Substitutions in an antibody Fv directed at a Helotiales EthD domain protein

The target was an EthD domain-containing protein from Helotiales, possibly a single domain of it, with the sequence: MTGIATIFYPADATFNLAHYRDKHMPLVLSLWKDIGLSHYFITEMDPECGYCMQVILLWDNIDHFREALESPSAETLMADVPNFSDKGPVILFGTQVGSSK

The site was a largely helical surface bordered by a strand. The starting antibody Fv was: VH: EVQLQESGPSLVKPSQTLSLTCSVTGDSVSIEWWSWIRKFPGNKLEYMGYIDKDGNTRYHPSLKSRISITRDTSKNQYYLQLNSVTTEDTATYYCASGRMEVWGAGTTVTVSS VL: DIVLTQSPATLSVTPGDSVSLSCRASQSVIFLLHWYQQKSHESPRLLIKYASELLSGIPSRFSGSGSGTDFTLSINSVETEDFGMYFCQQRLAGKGTFGGGTKLEIK

Predicted starting complex, target first:
Amino acid sequence: MTGIATIFYPADATFNLAHYRDKHMPLVLSLWKDIGLSHYFITEMDPECGYCMQVILLWDNIDHFREALESPSAETLMADVPNFSDKGPVILFGTQVGSSK
Amino acid sequence: EVQLQESGPSLVKPSQTLSLTCSVTGDSVSIEWWSWIRKFPGNKLEYMGYIDKDGNTRYHPSLKSRISITRDTSKNQYYLQLNSVTTEDTATYYCASGRMEVWGAGTTVTVSS
Amino acid sequence: DIVLTQSPATLSVTPGDSVSLSCRASQSVIFLLHWYQQKSHESPRLLIKYASELLSGIPSRFSGSGSGTDFTLSINSVETEDFGMYFCQQRLAGKGTFGGGTKLEIK
Repeated sequence: MTGIATIFYPADATFNLAHYRDKHMPLVLSLWKDIGLSHYFITEMDPECGYCMQVILLWDNIDHFREALESPSAETLMADVPNFSDKGPVILFGTQVGSSK
Repeated sequence: EVQLQESGPSLVKPSQTLSLTCSVTGDSVSIEWWSWIRKFPGNKLEYMGYIDKDGNTRYHPSLKSRISITRDTSKNQYYLQLNSVTTEDTATYYCASGRMEVWGAGTTVTVSS
Repeated sequence: DIVLTQSPATLSVTPGDSVSLSCRASQSVIFLLHWYQQKSHESPRLLIKYASELLSGIPSRFSGSGSGTDFTLSINSVETEDFGMYFCQQRLAGKGTFGGGTKLEIK
């Protein structure tokens, strides 16, 4: 079953989209595709939502997201966060239970 | 079914190297990551480090200068070496799977003159 | 370095009591907090993984909650076999830090 991880950064973060889109997320995919990450989708949020940025991560199984966070590669990814955000993320995740197609 | 069994000396003198073996059955040591943990007198647990499926290691910072974790895929074993031991290294040593759902029975090592 | 602080250090109770054990992290470990039980002369046993997921075969009187830095293990109606040591462990980025433990003992 497809796992979905959703990551939000708060609206009041000083956020570097170019680094996130062009450096950070490609690095995430390169480190985690062999653990089960297949796709990511970056959304610039409307400020009224309380968040400035969202990414959705598609996993072949949500347990693989949990394992990725416990892997040493997570340290590499966490060390890159100051290069694009001065605030930490909110992380939500689950198993996809339906879709329109 | 994965099973782990520690083996090695029960007594080591100060300044010597402690060497322990973990024998793994029911899974290949080369396709998973494997850990060493120790429990001190007084019931404190310390995560010592691991070796991953690629042979890369990571160690607790306080042990980094003294610890080595290695493996032998042909014997399906992995190993702990702890150099320059003191009485403070007296503990029960456990091997465990990387997710720590499976533990060995533990082996008690005393460091004493 | 992430430090896990467990409280109380010792909890003396009568069978049938309900209890809560605390684990606090010095920085966020997200949901990557796990609970172990260790009885005398036994290896540690994983009870709860990822803060709240009860392992198969563990009695339903055990439950876990929390996220970020503040985590709780709850035991509804303690049974005599529950006495022993309880440890929390965080595993963010493969670091594997344990808390100092809580001893659950008979009053």

The helical part of the site presented the acidic E67, E70 and E75, the basic R66, and the nonpolar L69, P72 and M78, while the strand supplied I91 and F93. Binder residues are marked HC (heavy chain) or LC (light chain), and unmarked residues belong to the target. Numbering is sequential along each chain and follows no antibody scheme. All structures were computed, and every binding outcome came from a predicted score for the interface, not from measurement.

The first candidate combined HC D54S and HC G98K, at positions with no stable target contact. Predicted binding was stronger, and this became the parent sequence. HC K98 formed a salt bridge with E67 and HC W33 settled against S71, although LC I30 lost L69. Since HC S54 made no contact, the added charge pair was the likelier cause.

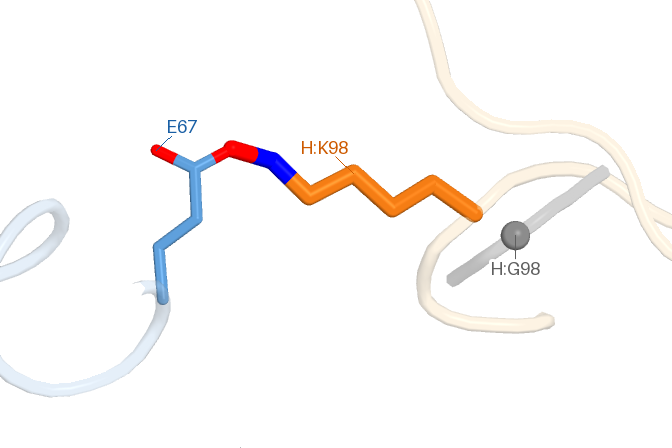
HC G98K beside target E67, with the old side chain gray, the new one orange and target residues blue. Dashes in these pictures mark polar contacts in a single prediction; the discussion ignores those that don't recur across predictions.

The next candidate carried HC K98S, HC R99K and LC R91H. HC K98 had paired with E67, HC R99 had grazed D63, and LC R91 had formed a salt bridge with E70. Computed binding went down sharply. HC K99 took over E67 as HC S98 disengaged, but LC H91 lay against E70 without a salt bridge. A mostly uncharged histidine was probably a poor partner for that carboxylate.

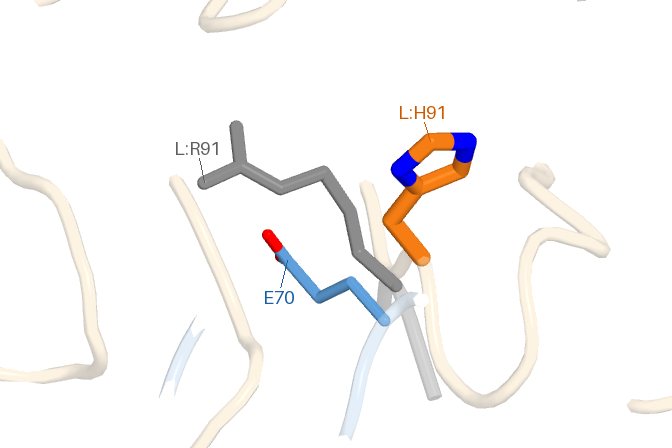
LC R91H with target E70.

LC L32F and LC G94L replaced a leucine resting on L69 and E70 and a glycine whose backbone was hydrogen-bonded to that of E70. The pair was predicted to be strongly deleterious. No reliable binding orientation emerged, perhaps because one or both larger side chains crowded the helix.

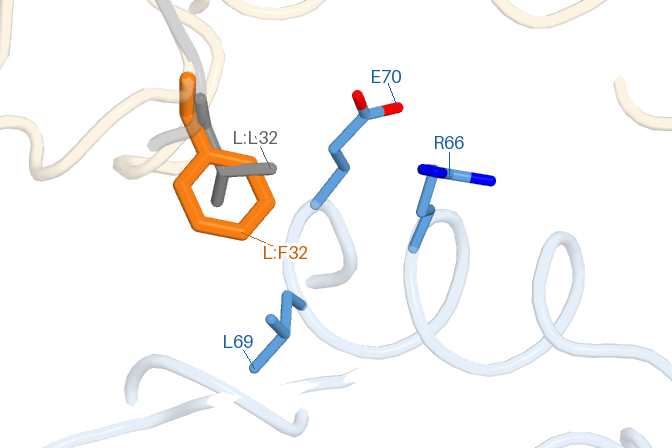
LC L32F with target R66, L69 and E70.

HC W33E, HC R99K, LC I30L and LC L55E were tried together. HC W33 had touched S71, HC R99 had brushed D63, LC I30 had met I91, and LC L55 had no partner. The candidate was superior by the score and became the parent sequence. HC K99 made a salt bridge with E67, HC K98 hydrogen-bonded to the E70 backbone, and LC L30 reached both L69 and I91. Neither new glutamate engaged the target, so the lysine arrangement and broader nonpolar contact plausibly accounted for the gain.

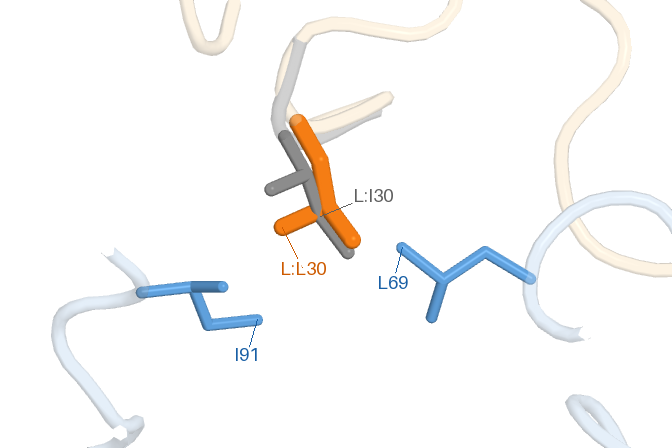
LC I30L with target L69 and I91.

Another candidate restored starting residues through HC E33W, HC K98G, HC K99R and LC L30I. HC E33 had been free, the lysines had held the E70 backbone and E67, and LC L30 had spanned L69 and I91. Predicted binding was weaker. HC R99 kept the E67 salt bridge and HC W33 skimmed E70, but HC G98 made no contact and LC I30 missed L69. These losses may have outweighed a new contact between LC Y50 and E70.

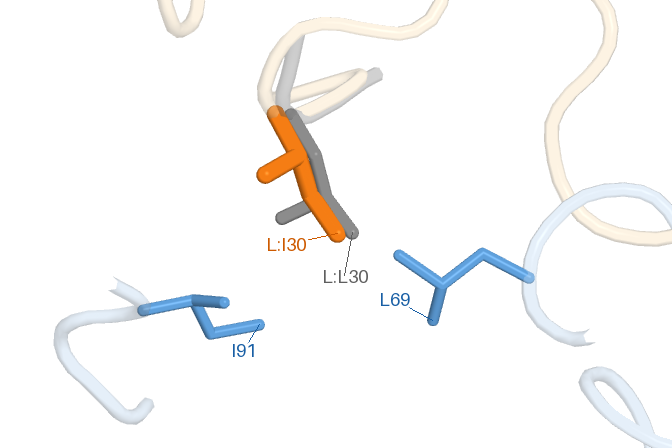
LC L30I with target L69 and I91.

LC Y50W, LC R91L and LC G94N altered, respectively, a contact with R66, the salt bridge to E70 and a backbone bond to E70. The combination was computed to be highly unfavorable. The Fv could not be placed with confidence, leaving the cause uncertain, although leucine could not have balanced the charge of E70.

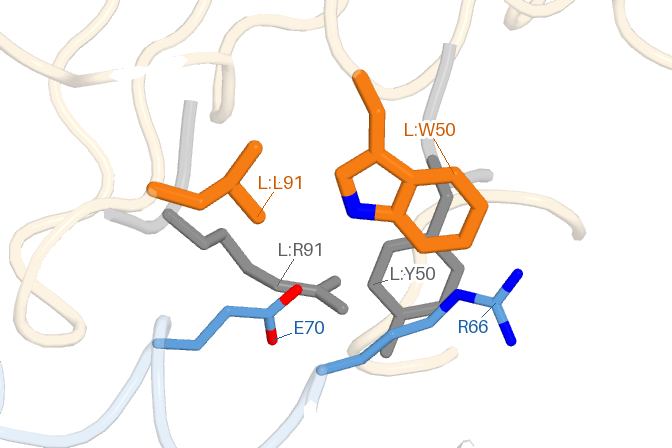
LC R91L and LC Y50W with target R66 and E70.

In the following candidate, HC Y50V changed a residue lying on P72, LC H34N and LC R91Y changed polar partners of E70, and LC K95E changed a marginal contact with E75. Computed binding went down. HC V50 and LC N34 lost their contacts, and LC Y91 touched E70 without pairing its charge. LC E95 sat near the like-charged E75, which lost its salt bridge to HC R58. Poorer charge matching probably outweighed several contacts gained elsewhere on the LC.

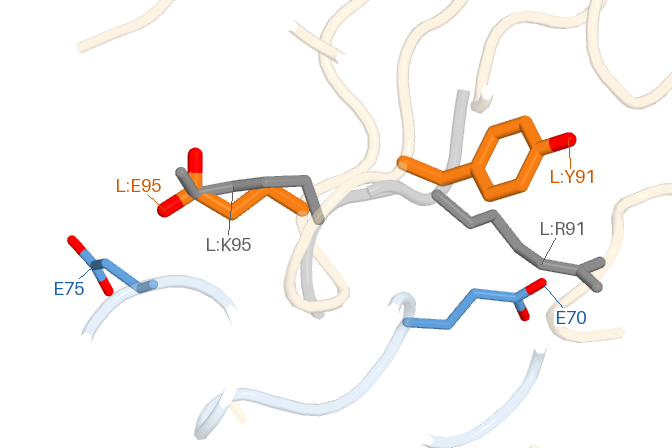
LC R91Y and LC K95E with target E70 and E75.

HC I31G and HC E32D affected CDR-H1 residues with no lasting target contact. They were predicted to be neutral and were not kept. The replacements also stayed clear of the target, consistent with a tolerant stretch of loop.

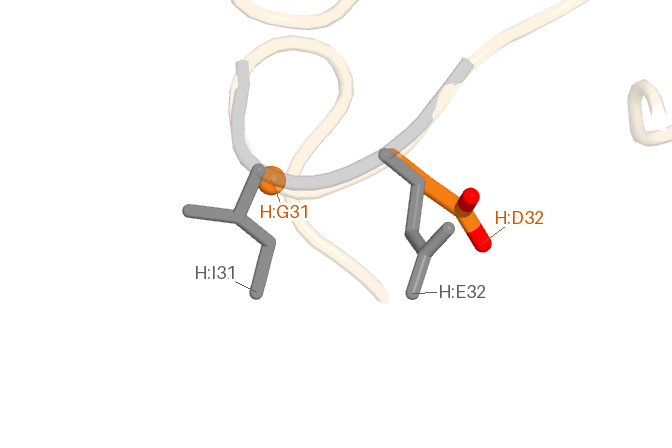
HC I31G and HC E32D, with no target residue near enough to draw.

LC L30I, LC F31R and LC G94T came next. LC L30 had contacted L69 and I91, LC F31 had covered R66, L69 and F93, and LC G94 had bonded to the E70 backbone. Predicted binding was much weaker. LC I30 kept its partners and added F93, but LC R31 only grazed F93, and LC T94 met S71 and P72 without the backbone bond. Loss of the aromatic cover, that bond or both was the likely cause.

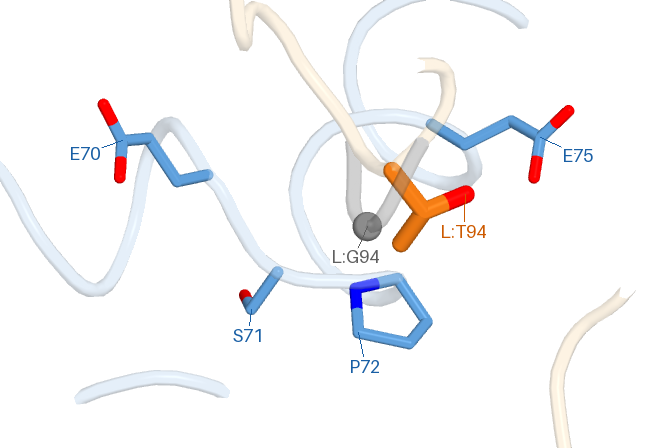
LC G94T with target E70, S71, P72 and E75.

HC Y50N, LC L30F and LC L92I replaced residues touching P72, the L69/I91 pair and M78, respectively. This candidate was inferior by the score. LC I92 retained M78, but HC N50 left P72, LC F30 traded L69 for P89, and HC K98 lost its E70 bond. Together these changes suggested a looser fit along the helical surface.

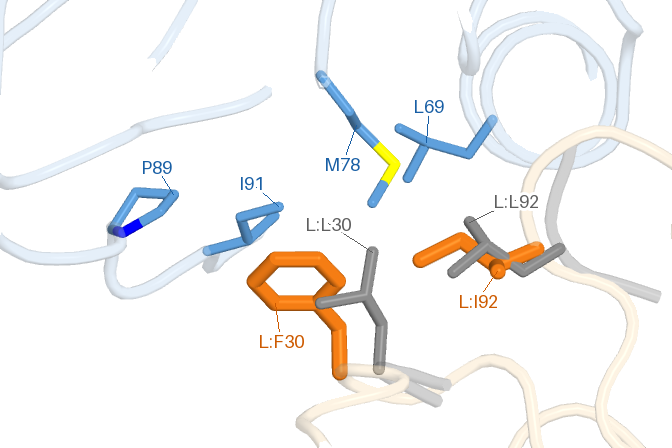
LC L30F and LC L92I with target L69, M78, P89 and I91.

HC R58K was paired with LC H34L. The arginine had rested on P72 and formed a salt bridge with E75, while the histidine had hydrogen-bonded to E70. The substitutions were predicted to be deleterious. HC K58 preserved both contacts, whereas LC L34 made none, and HC K98 and HC K99 released E70 and E67. This pointed to the leucine, whose side chain cannot hydrogen-bond, although it was not tested alone.

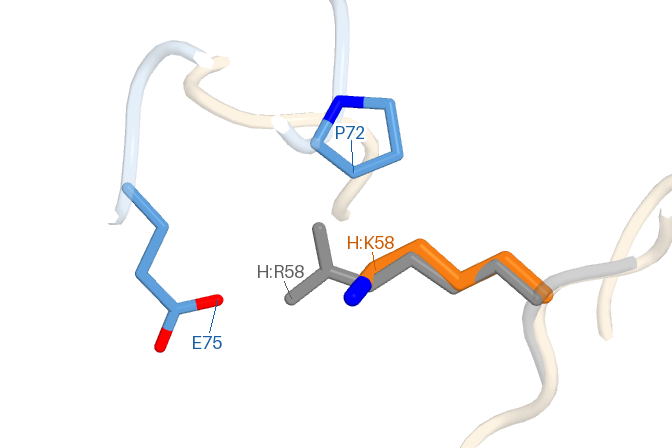
HC R58K with target P72 and E75.

HC I31G, away from the target, was then combined with HC R58Y, at the contact with P72 and E75. Computed binding was essentially unchanged, and the parent sequence stood. HC Y58 stayed on P72 without the salt bridge, suggesting that this charge pair was dispensable.

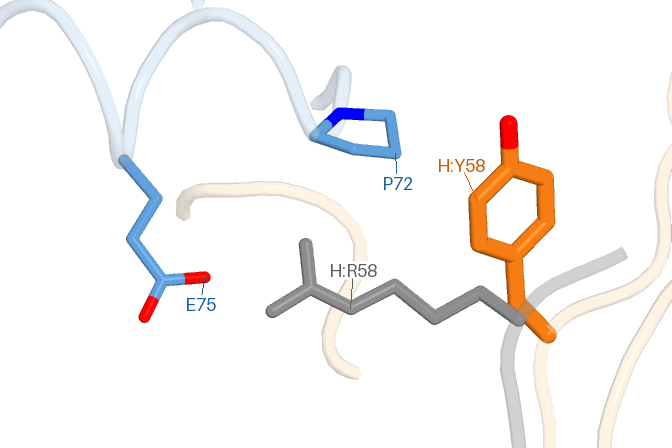
HC R58Y with target P72 and E75.

HC R58Y was also tried with LC L92N, which replaced the leucine against M78. Predicted binding was weaker. HC Y58 again kept P72, but LC N92 left M78 and only brushed L69, while HC K98 lost E70 and LC L30 lost L69. Given the preceding result, a polar amide was probably ill suited to the nonpolar methionine.

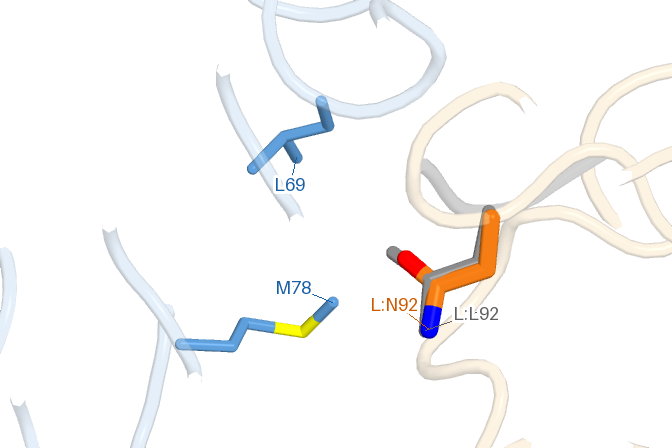
LC L92N with target L69 and M78.

A further candidate carried HC Y50T at the P72 contact, LC R91S at the E70 salt bridge, LC L92F at M78 and LC G94R at the E70 backbone bond. It was computed to be unfavorable. LC S91 and LC Y50 hydrogen-bonded to E70, LC F92 spread over A74, E75 and M78, and LC R94 kept the backbone bond while reaching P72. These contacts apparently did not offset the missing E70 salt bridge and the disengagement of HC T50, HC K98 and HC K99.

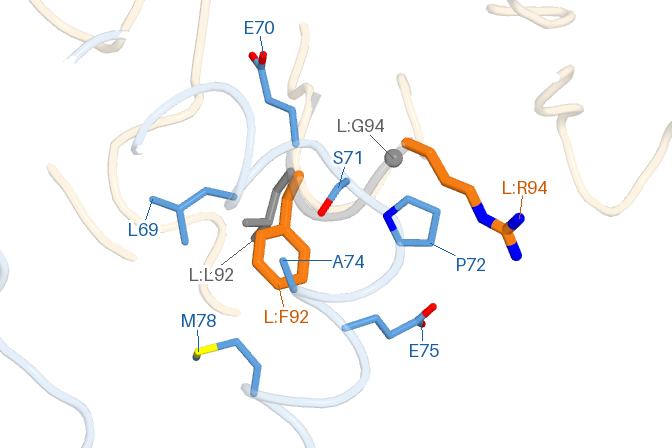
LC L92F and LC G94R with target residues including E70, P72, A74, E75 and M78.

HC R58Y, at P72 and E75, was next joined by HC M100G and LC E53L. HC M100 had no stable contact, and LC E53 had formed a salt bridge with R66. The set was predicted to be beneficial and gave the new parent sequence. HC Y58 lay on P72, HC G100 remained free, LC L53 scarcely reached R66, and LC L30 lost I91. The contacts did not explain the gain, though the earlier neutral result with HC R58Y suggested a role for one or both other substitutions.

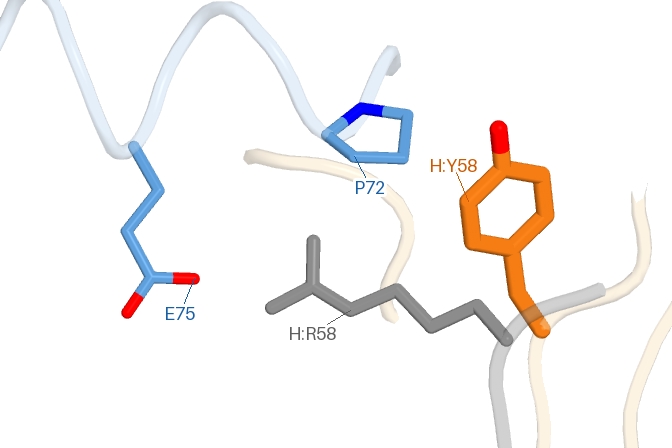
HC R58Y beside target P72 and E75.

LC L32K and LC H34I replaced the leucine against L69 and E70 and the histidine bonded to E70. Computed binding went down steeply. No dependable complex was obtained, possibly because a charge had been placed beside L69 while E70 lost a hydrogen-bond partner.

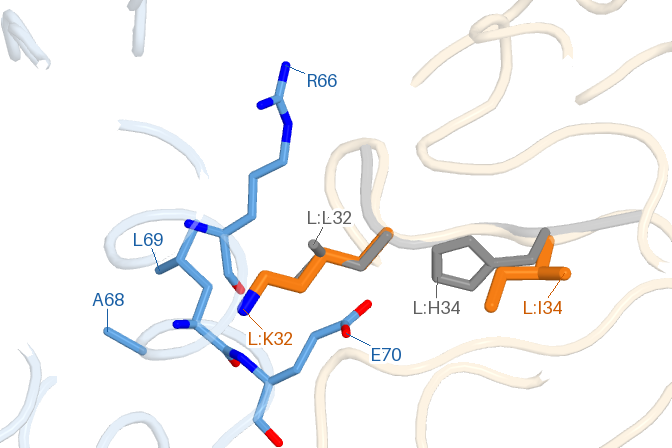
LC L32K and LC H34I laid onto the parent's pose, with target R66, A68, L69 and E70.

The best design carried HC W33E, HC D54S, HC R58Y, HC G98K, HC R99K, HC M100G, LC I30L, LC E53L and LC L55E. Its predicted binding was far stronger than that of the starting Fv, and its interface was modelled with confidence. Its sequence was: VH: EVQLQESGPSLVKPSQTLSLTCSVTGDSVSIEEWSWIRKFPGNKLEYMGYIDKSGNTYYHPSLKSRISITRDTSKNQYYLQLNSVTTEDTATYYCASKKGEVWGAGTTVTVSS VL: DIVLTQSPATLSVTPGDSVSLSCRASQSVLFLLHWYQQKSHESPRLLIKYASLLESGIPSRFSGSGSGTDFTLSINSVETEDFGMYFCQQRLAGKGTFGGGTKLEIK

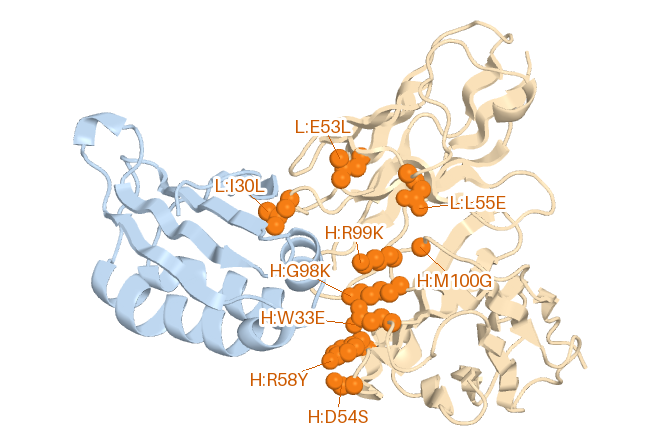
The whole final complex, with the target pale blue, the binder pale orange and side chains that differ from the start as orange spheres.

Overall, the predictions favored a binder organized around E70, with a cation at LC R91, a hydrogen-bonding side chain at LC H34, and bonds to the E70 backbone from HC K98 and LC G94. Alongside these, HC K99 paired with E67 and the LC A93 backbone bonded to L69. Nonpolar side chains were favored around this polar center: LC L30 and LC L32 on L69, aromatic LC F31 on L69 and F93, and LC L92 on M78. Tyrosines HC Y58 and LC Y50 lay against P72 and R66, and salt bridges to E75 and R66 appeared optional.

The predictions disfavored candidates that removed the polar partners of E70, replaced HC Y50, enlarged LC G94, put polar residues on the nonpolar contacts, or set an acid beside E75. Because substitutions were always made in groups, each of these positional preferences remained an inference.